Reading a nanobody interface, swap by swap

The target is a BlaI/MecI/CopY family transcriptional regulator from Bacteroidaceae, or possibly one domain of it: MRPLTEREEEVMNFFWESGALSVRDVVTLHDEPRPSRTTVATFVKFLEQKGYLDHKAESTGFIYFPIIEREDYCGQNLKSVIRRYFDNS

The starting binder is a nanobody (VHH): QVQLVESGGGLVQAGGSLRLSCAASGFTIDPNYTWWYRQAPGKEREWVAAISSSSRLIWYADSVKGRFTISRDNAKNTVYLQMNSLKPEDTAVYYCNVHTRLSLTGSEDYWGQGTQVTVSA

In silico complex, binder last:
């Protein structure tokens, strides 16, 4: 499982808090100033490619939902942080 | 054979309750999200609730939030929908759905035959 960038984590947090969301939903959930739909779509695609999200087709487009839960991600991320810390020290 | 069978539908007065069940056979629901959808006459099918494999992630459509509760029992290979404070607007055929991920670009949806819920005024 590849670790997420800070921006990708920010996007994943919307899914972990709100569940199934379209790209438009994610845009609307951001505070002002909001990112473009294109920017959000790019991150959602990256997250799907990394295996953090999956999608279902609905009549109005795709909705995405998390397949890696926050608790499982945090456990893996902690191991990665510990390894980097000890490797650099 | 893969099969999903819904049960527990029926006729109920407004304000009443029903509990739907969806039993899976031929596969396990455990690693997959499970969903409840509904379709009213003349309308598109819409999701109403979803639950993750661990039951830690649960979401509801706004129209049912606070009234419906989704749950799952992985040992019994079954998903439930507890429907309280029912309204005539909840009248629909209710379907369970299991969404599986086959690849990064592909997935498969399994659907039940549906169970009718009718809420009289």

The site centres on the target's strand residues Asp54 to Glu58, Ile63, Phe65 and Pro66, bordered by Phe15 to Ala20 and Ile67 to Glu71. All structures and outcomes here come from computation, not experiment.

Each candidate is compared with the baseline, the best design so far. Swaps always name binder residues, numbered sequentially rather than by an antibody scheme.

Q: In CDR2, Leu57 rests against target Pro66 and Glu69, and Trp59 against target Gly19, Phe65 and Pro66. How would you rate Leu57→Met with Trp59→Ile?

A: Beneficial, the prediction says, and both enter the baseline. Met57 keeps leucine's partners, while the smaller Ile59 meets target Gly19 and Ala20. Flexible methionine may fit better, but neither swap can take sole credit.

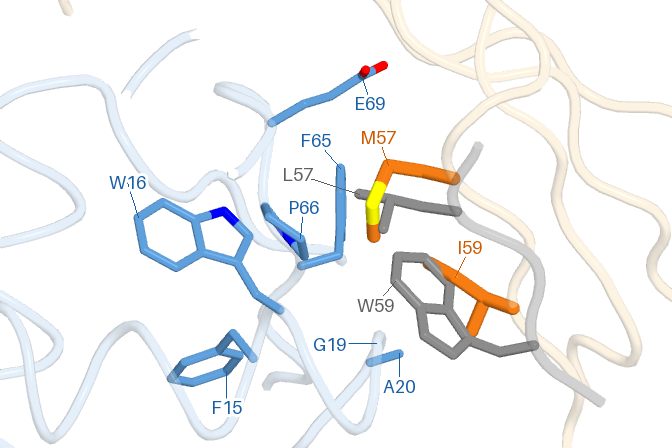
Leu57→Met and Trp59→Ile near target Gly19, Ala20, Pro66 and Glu69, with old side chains gray, new ones orange and target residues blue. Throughout, dashed lines are the polar contacts of just the one model drawn; a bond that most other predictions lack is treated as absent in the text.

Q: Ile59 touches target Gly19 and Ala20, and Asp109 in CDR3 forms a salt bridge with target Lys56. Does Ile59→Trp with Asp109→Gln favour or disfavour binding?

A: It is predicted to do neither, so the baseline stays. Trp59 regains target Phe65 and Pro66, and Gln109 hydrogen-bonds to target Lys56. Extra packing may offset the lost charge pair.

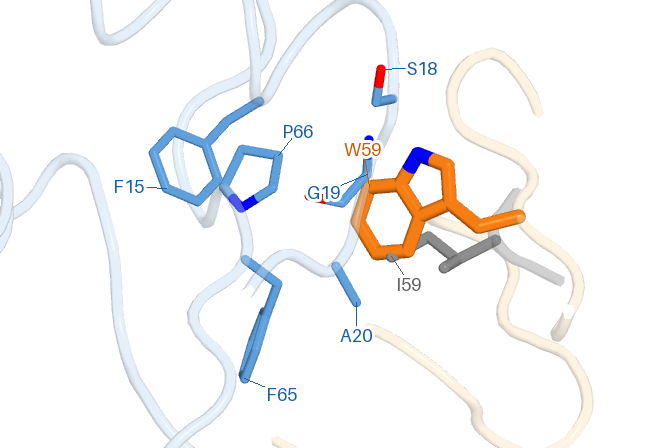
Ile59→Trp beside target Gly19, Phe65 and Pro66.

Q: In CDR1, Tyr33 lies against target Phe65 and hydrogen-bonds to the target's Pro66 backbone, while Trp35 contacts target Lys56, Ile63 and Phe65. Does a candidate with Tyr33→Thr and Trp35→Asp bind more tightly?

A: No; predicted binding is far weaker, and the binder cannot be placed reliably. Trading two aromatic side chains for small polar ones probably removes much of the cover over target Phe65.

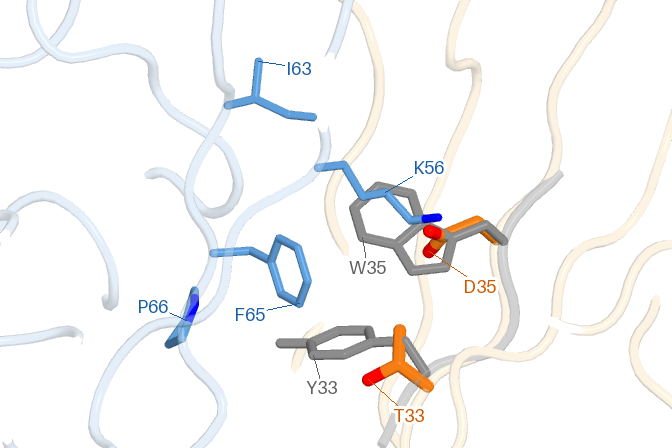
Tyr33→Thr and Trp35→Asp, overlaid on the baseline's pose, near target Lys56, Ile63, Phe65 and Pro66.

Q: Ser52 in CDR2 hydrogen-bonds to target Glu69, and Ile59 still touches target Gly19 and Ala20. True or false: would Ser52→Lys with Ile59→Trp favour binding?

A: True, as modelled, and both are carried forward. Trp59 now hydrogen-bonds to the target's Trp16 backbone and lies against target Ser18, Gly19 and Pro66. Lys52 only grazes target Ile67, and binder Ser54 also loses its bond to target Glu69. The ring's new seat may pay for these losses, though the swaps are not separated.

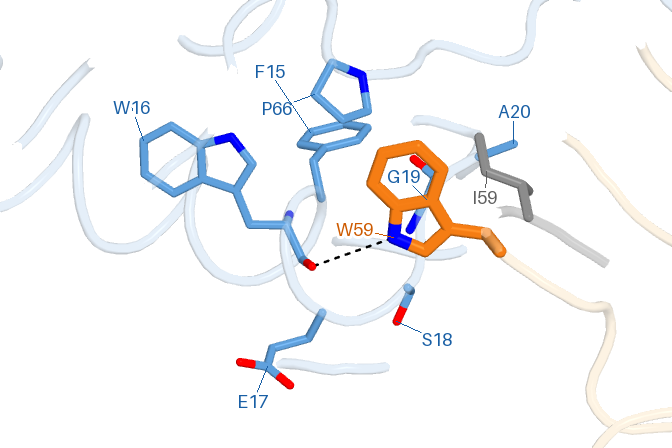
Ile59→Trp among target Trp16, Ser18, Gly19 and Pro66.

Q: His99 in CDR3 hydrogen-bonds to target Asp54 and touches target Lys56 and Phe65. How would you rate His99→Phe?

A: Most likely beneficial, by the calculation, and Phe99 joins the baseline. It keeps the Lys56 and Phe65 contacts but cannot make the hydrogen bond, and binder Asp109 loses its salt bridge. A nonpolar ring seems to suit the target's aromatic ring and lysine carbon chain well enough to outweigh both.

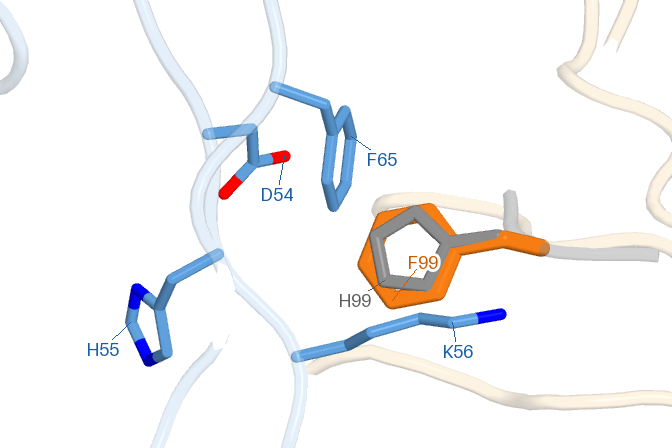
His99→Phe beside target Asp54, Lys56 and Phe65.

Q: Ser53 in CDR2 has no lasting contact with the target. Does Ser53→Tyr favour or disfavour binding?

A: It is predicted to disfavour binding and is dropped. Tyr53 finds no steady partner either, so the contacts do not explain the loss. Its bulk may disturb the loop.

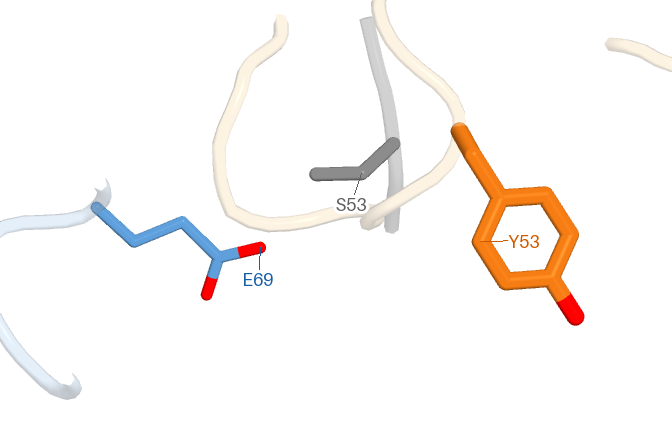
Ser53→Tyr, shown with target Glu69.

Q: In CDR3, Thr105 makes no steady target contact, and Asp109 now only brushes target Lys56. Does a candidate with Thr105→Gly and Asp109→Gln bind more tightly?

A: Yes, it is predicted to, and it becomes the baseline. Gln109 settles against target Lys56, while Gly105 has no regular partner. Glutamine's longer reach may help, or glycine may let the loop relax.

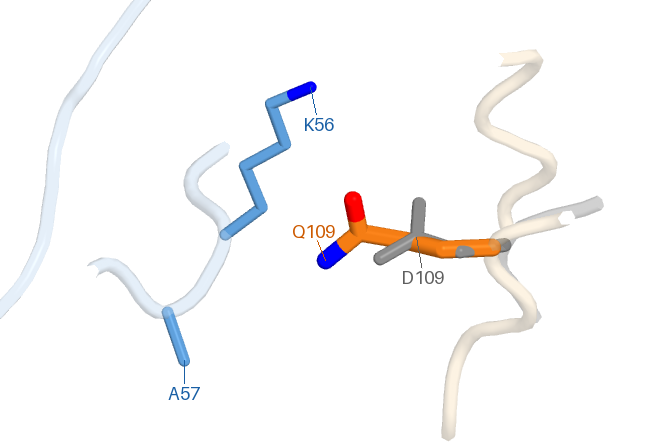
Asp109→Gln near target Lys56 and Ala57.

Q: Tyr33 touches target Phe65 and Pro66 and bonds to the latter's backbone. Arg56 in CDR2 forms salt bridges with target Glu69 and Glu71. True or false: would Tyr33→Phe with Arg56→Thr favour binding?

A: False; the model has it weakening binding. Phe33 keeps only target Phe65, having no hydroxyl for the backbone bond, and short, neutral Thr56 scarcely reaches target Glu69. Either loss could be responsible.

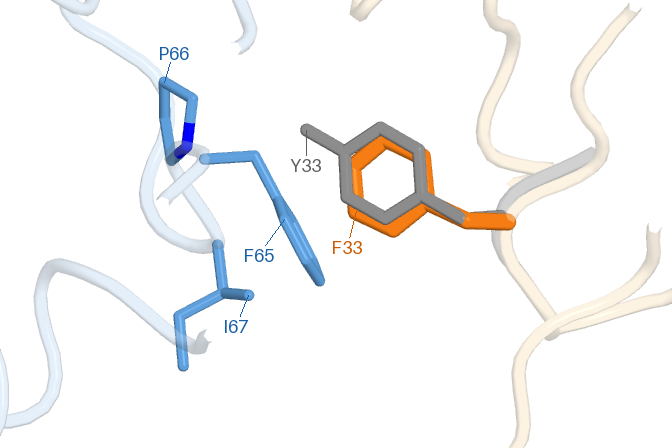
Tyr33→Phe beside target Phe65, Pro66 and Ile67.

Q: Ser53 lightly touches target Glu69 in this baseline, and Asn97 in CDR3 hydrogen-bonds to target Lys56. How would you rate Ser53→Asn with Asn97→Phe?

A: Very harmful, going by the prediction, with no trustworthy binding arrangement. Phenylalanine cannot accept the lysine's hydrogen bond and may crowd it, though Asn53 could contribute too.

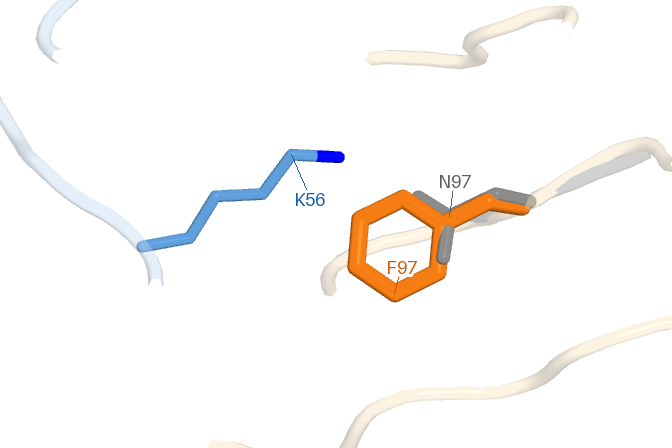
Asn97→Phe, overlaid on the baseline's pose, near target Lys56.

Q: Tyr33 still holds target Phe65 and Pro66, and Arg56 pairs with target Glu69 and Glu71. Does Tyr33→Ala with Arg56→Asn favour or disfavour binding?

A: It strongly disfavours predicted binding, and the binder's placement becomes uncertain. The earlier Phe33 and Thr56 pair fared less badly, which hints that the ring matters, although position 56 also differs.

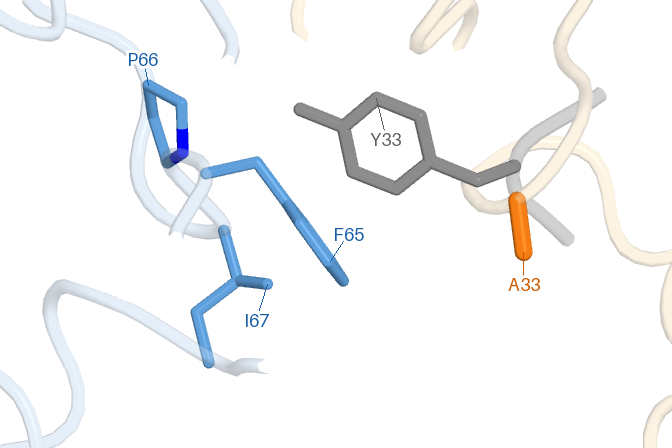
Tyr33→Ala, overlaid on the baseline's pose, near target Phe65, Pro66 and Ile67.

Q: Phe99 lies against target Asp54, Lys56 and Phe65, and Tyr33 against target Phe65 and Pro66. Does a candidate with Tyr33→His and Phe99→His bind more tightly?

A: No; computed binding is much weaker. His33 keeps the bond to the target's Pro66 backbone and touches target Phe65 and Ile67. His99 bonds to target Asp54 but leaves Lys56, and binder Arg101 loses its bond to the target's His55 backbone. Two smaller, more polar rings probably cover Phe65 poorly, in line with the earlier preference for Phe99.

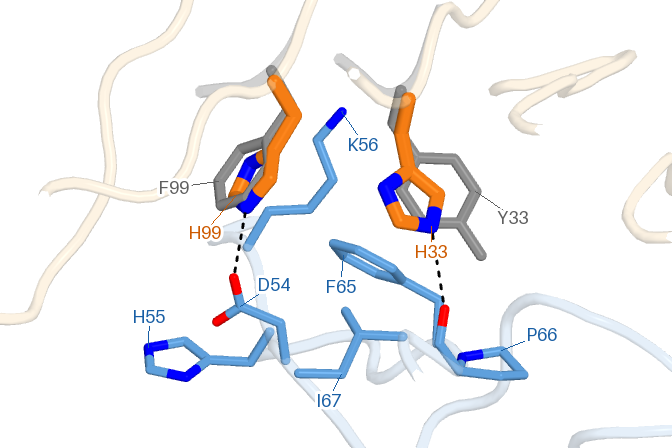
Tyr33→His and Phe99→His around target Asp54, Lys56, Phe65 and Pro66.

Q: Asn97 bonds to target Lys56. Arg101, also in CDR3, forms a salt bridge with target Asp54 and a hydrogen bond to the target's His55 backbone. True or false: would Asn97→Trp with Arg101→Leu favour binding?

A: False; it is expected to hurt badly, and no dependable pose emerges. Leucine can make neither of arginine's polar links, and tryptophan may crowd target Lys56.

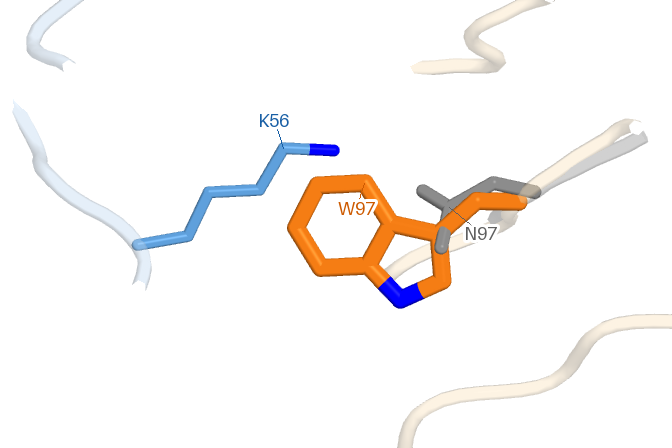
Asn97→Trp, overlaid on the baseline's pose, near target Lys56.

Q: In CDR3, Leu104 has no steady target partner, and Gln109 rests against target Lys56. How would you rate Leu104→Val with Gln109→Glu?

A: Neutral, as far as the model can tell, so the baseline stands. Val104 also lacks a partner, while Glu109 keeps its contact and adds a salt bridge. Pairing the charges may barely repay the cost of taking them out of water.

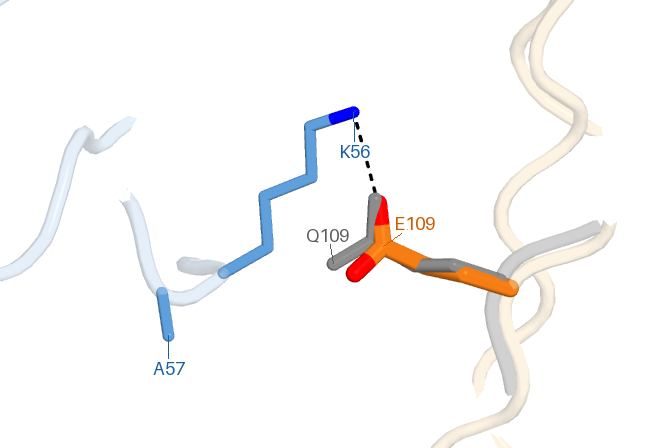
Gln109→Glu near target Lys56 and Ala57.

Q: Arg101 links to both target Asp54 and the target's His55 backbone. Does Arg101→Tyr on its own favour or disfavour binding?

A: It disfavours predicted binding by a wide margin. Tyr101 touches and hydrogen-bonds to target Asp54, but the salt bridge and backbone bond disappear, as does binder Phe99's contact with that aspartate. A neutral hydroxyl appears to be a poor substitute for arginine's charged head.

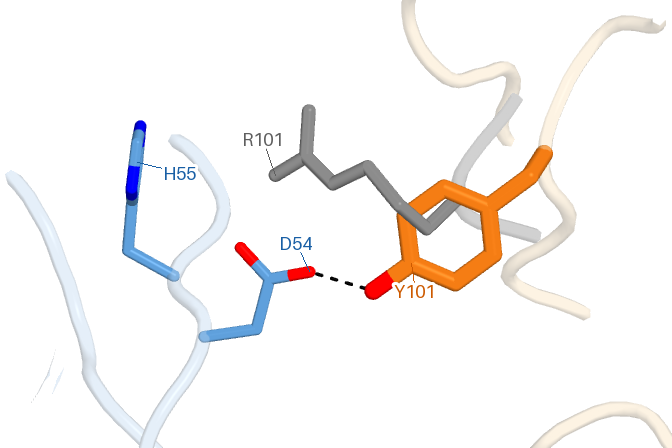
Arg101→Tyr beside target Asp54 and His55.

Q: Lys52 just skims target Ile67, and Gln109 lies against target Lys56. Does a candidate with Lys52→Tyr and Gln109→Arg bind more tightly?

A: No; modelled binding is far weaker, with no convincing fit. Arg109 would bring positive charge next to the target's lysine, and Tyr52 removes one near its acidic residues. Either might be the cause.

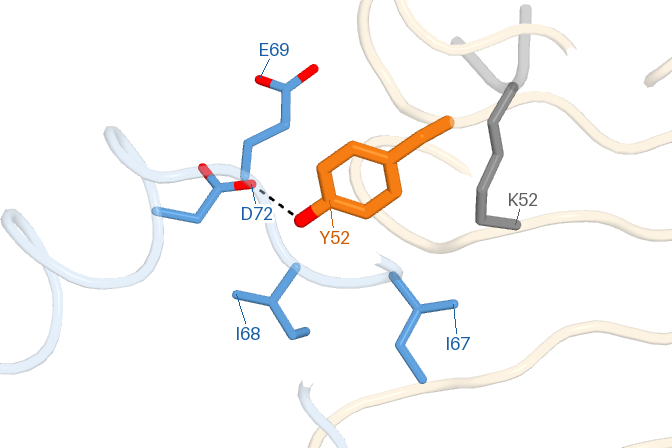
Lys52→Tyr near target Ile67, Ile68, Glu69 and Asp72.

Q: Arg101 still bridges to target Asp54 and bonds to the target's His55 backbone. True or false: would Arg101→Lys favour binding?

A: False; predicted binding weakens, though less than with tyrosine. Lys101 keeps the salt bridge but misses the backbone. This suggests that charge does part of the job, while arginine's broad head serves both partners at once.

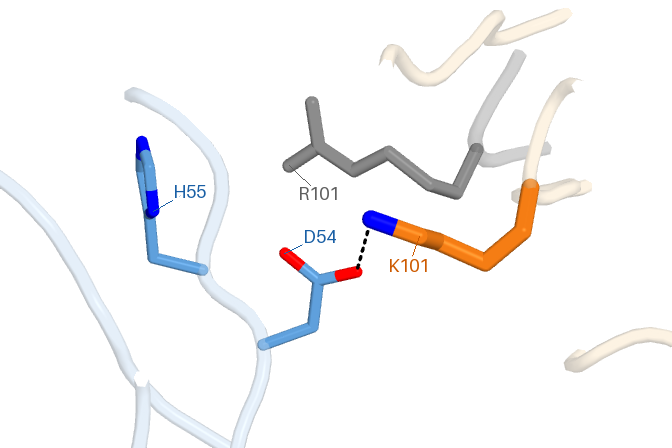
Arg101→Lys beside target Asp54 and His55.

Q: Met57 lies along target Pro66, Ile67 and Glu69. How would you rate Met57→Trp?

A: Very harmful, according to the prediction, so Met57 stays. Trp57 keeps those partners, adds target Ile68 and hydrogen-bonds to target Glu69. These contacts do not explain the loss, though a large, rigid ring may fit only under strain.

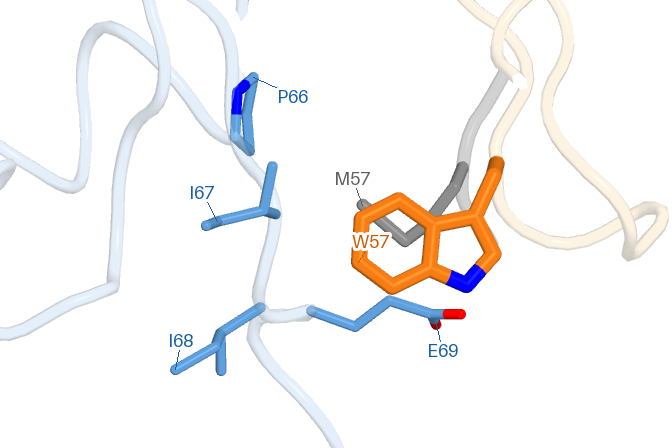
Met57→Trp along target Pro66, Ile67, Ile68 and Glu69.

The best design carries Ser52→Lys, Leu57→Met, His99→Phe, Thr105→Gly and Asp109→Gln, with Trp59 restored. Its interface is modelled with confidence, and it is predicted to bind far better than the start: QVQLVESGGGLVQAGGSLRLSCAASGFTIDPNYTWWYRQAPGKEREWVAAIKSSSRMIWYADSVKGRFTISRDNAKNTVYLQMNSLKPEDTAVYYCNVFTRLSLGGSEQYWGQGTQVTVSA

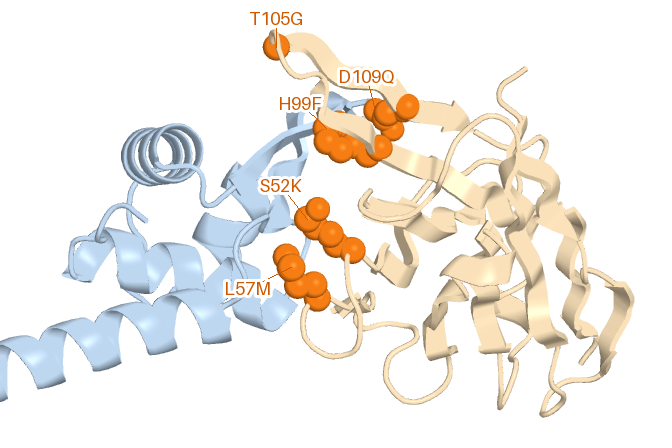
The final complex, with the target pale blue, the binder pale orange and side chains that differ from the start as orange spheres.

So what does this target want? The predictions favour aromatic cover around target Phe65 and Pro66, supplied by binder Tyr33, Trp35, Trp59 and Phe99. Only Phe99's gain is isolated, but every candidate that replaces Tyr33 fares worse. Beside target Pro66, Ile67 and Glu69, flexible methionine at binder position 57 is preferred to tryptophan.

The acidic spots appear to want arginine: binder Arg101 for target Asp54 and the His55 backbone and, less certainly, binder Arg56 for target Glu69 and Glu71. Target Lys56 is met by polar partners, binder Tyr37, Asn97 and Gln109, and a salt bridge from position 109 shows no clear advantage.

The predictions argue against shrinking the aromatic core, replacing Arg101, or putting large rings at binder positions 53 and 57. Rings at 97 and positive charge at 109 also look risky, though both are seen only alongside other swaps.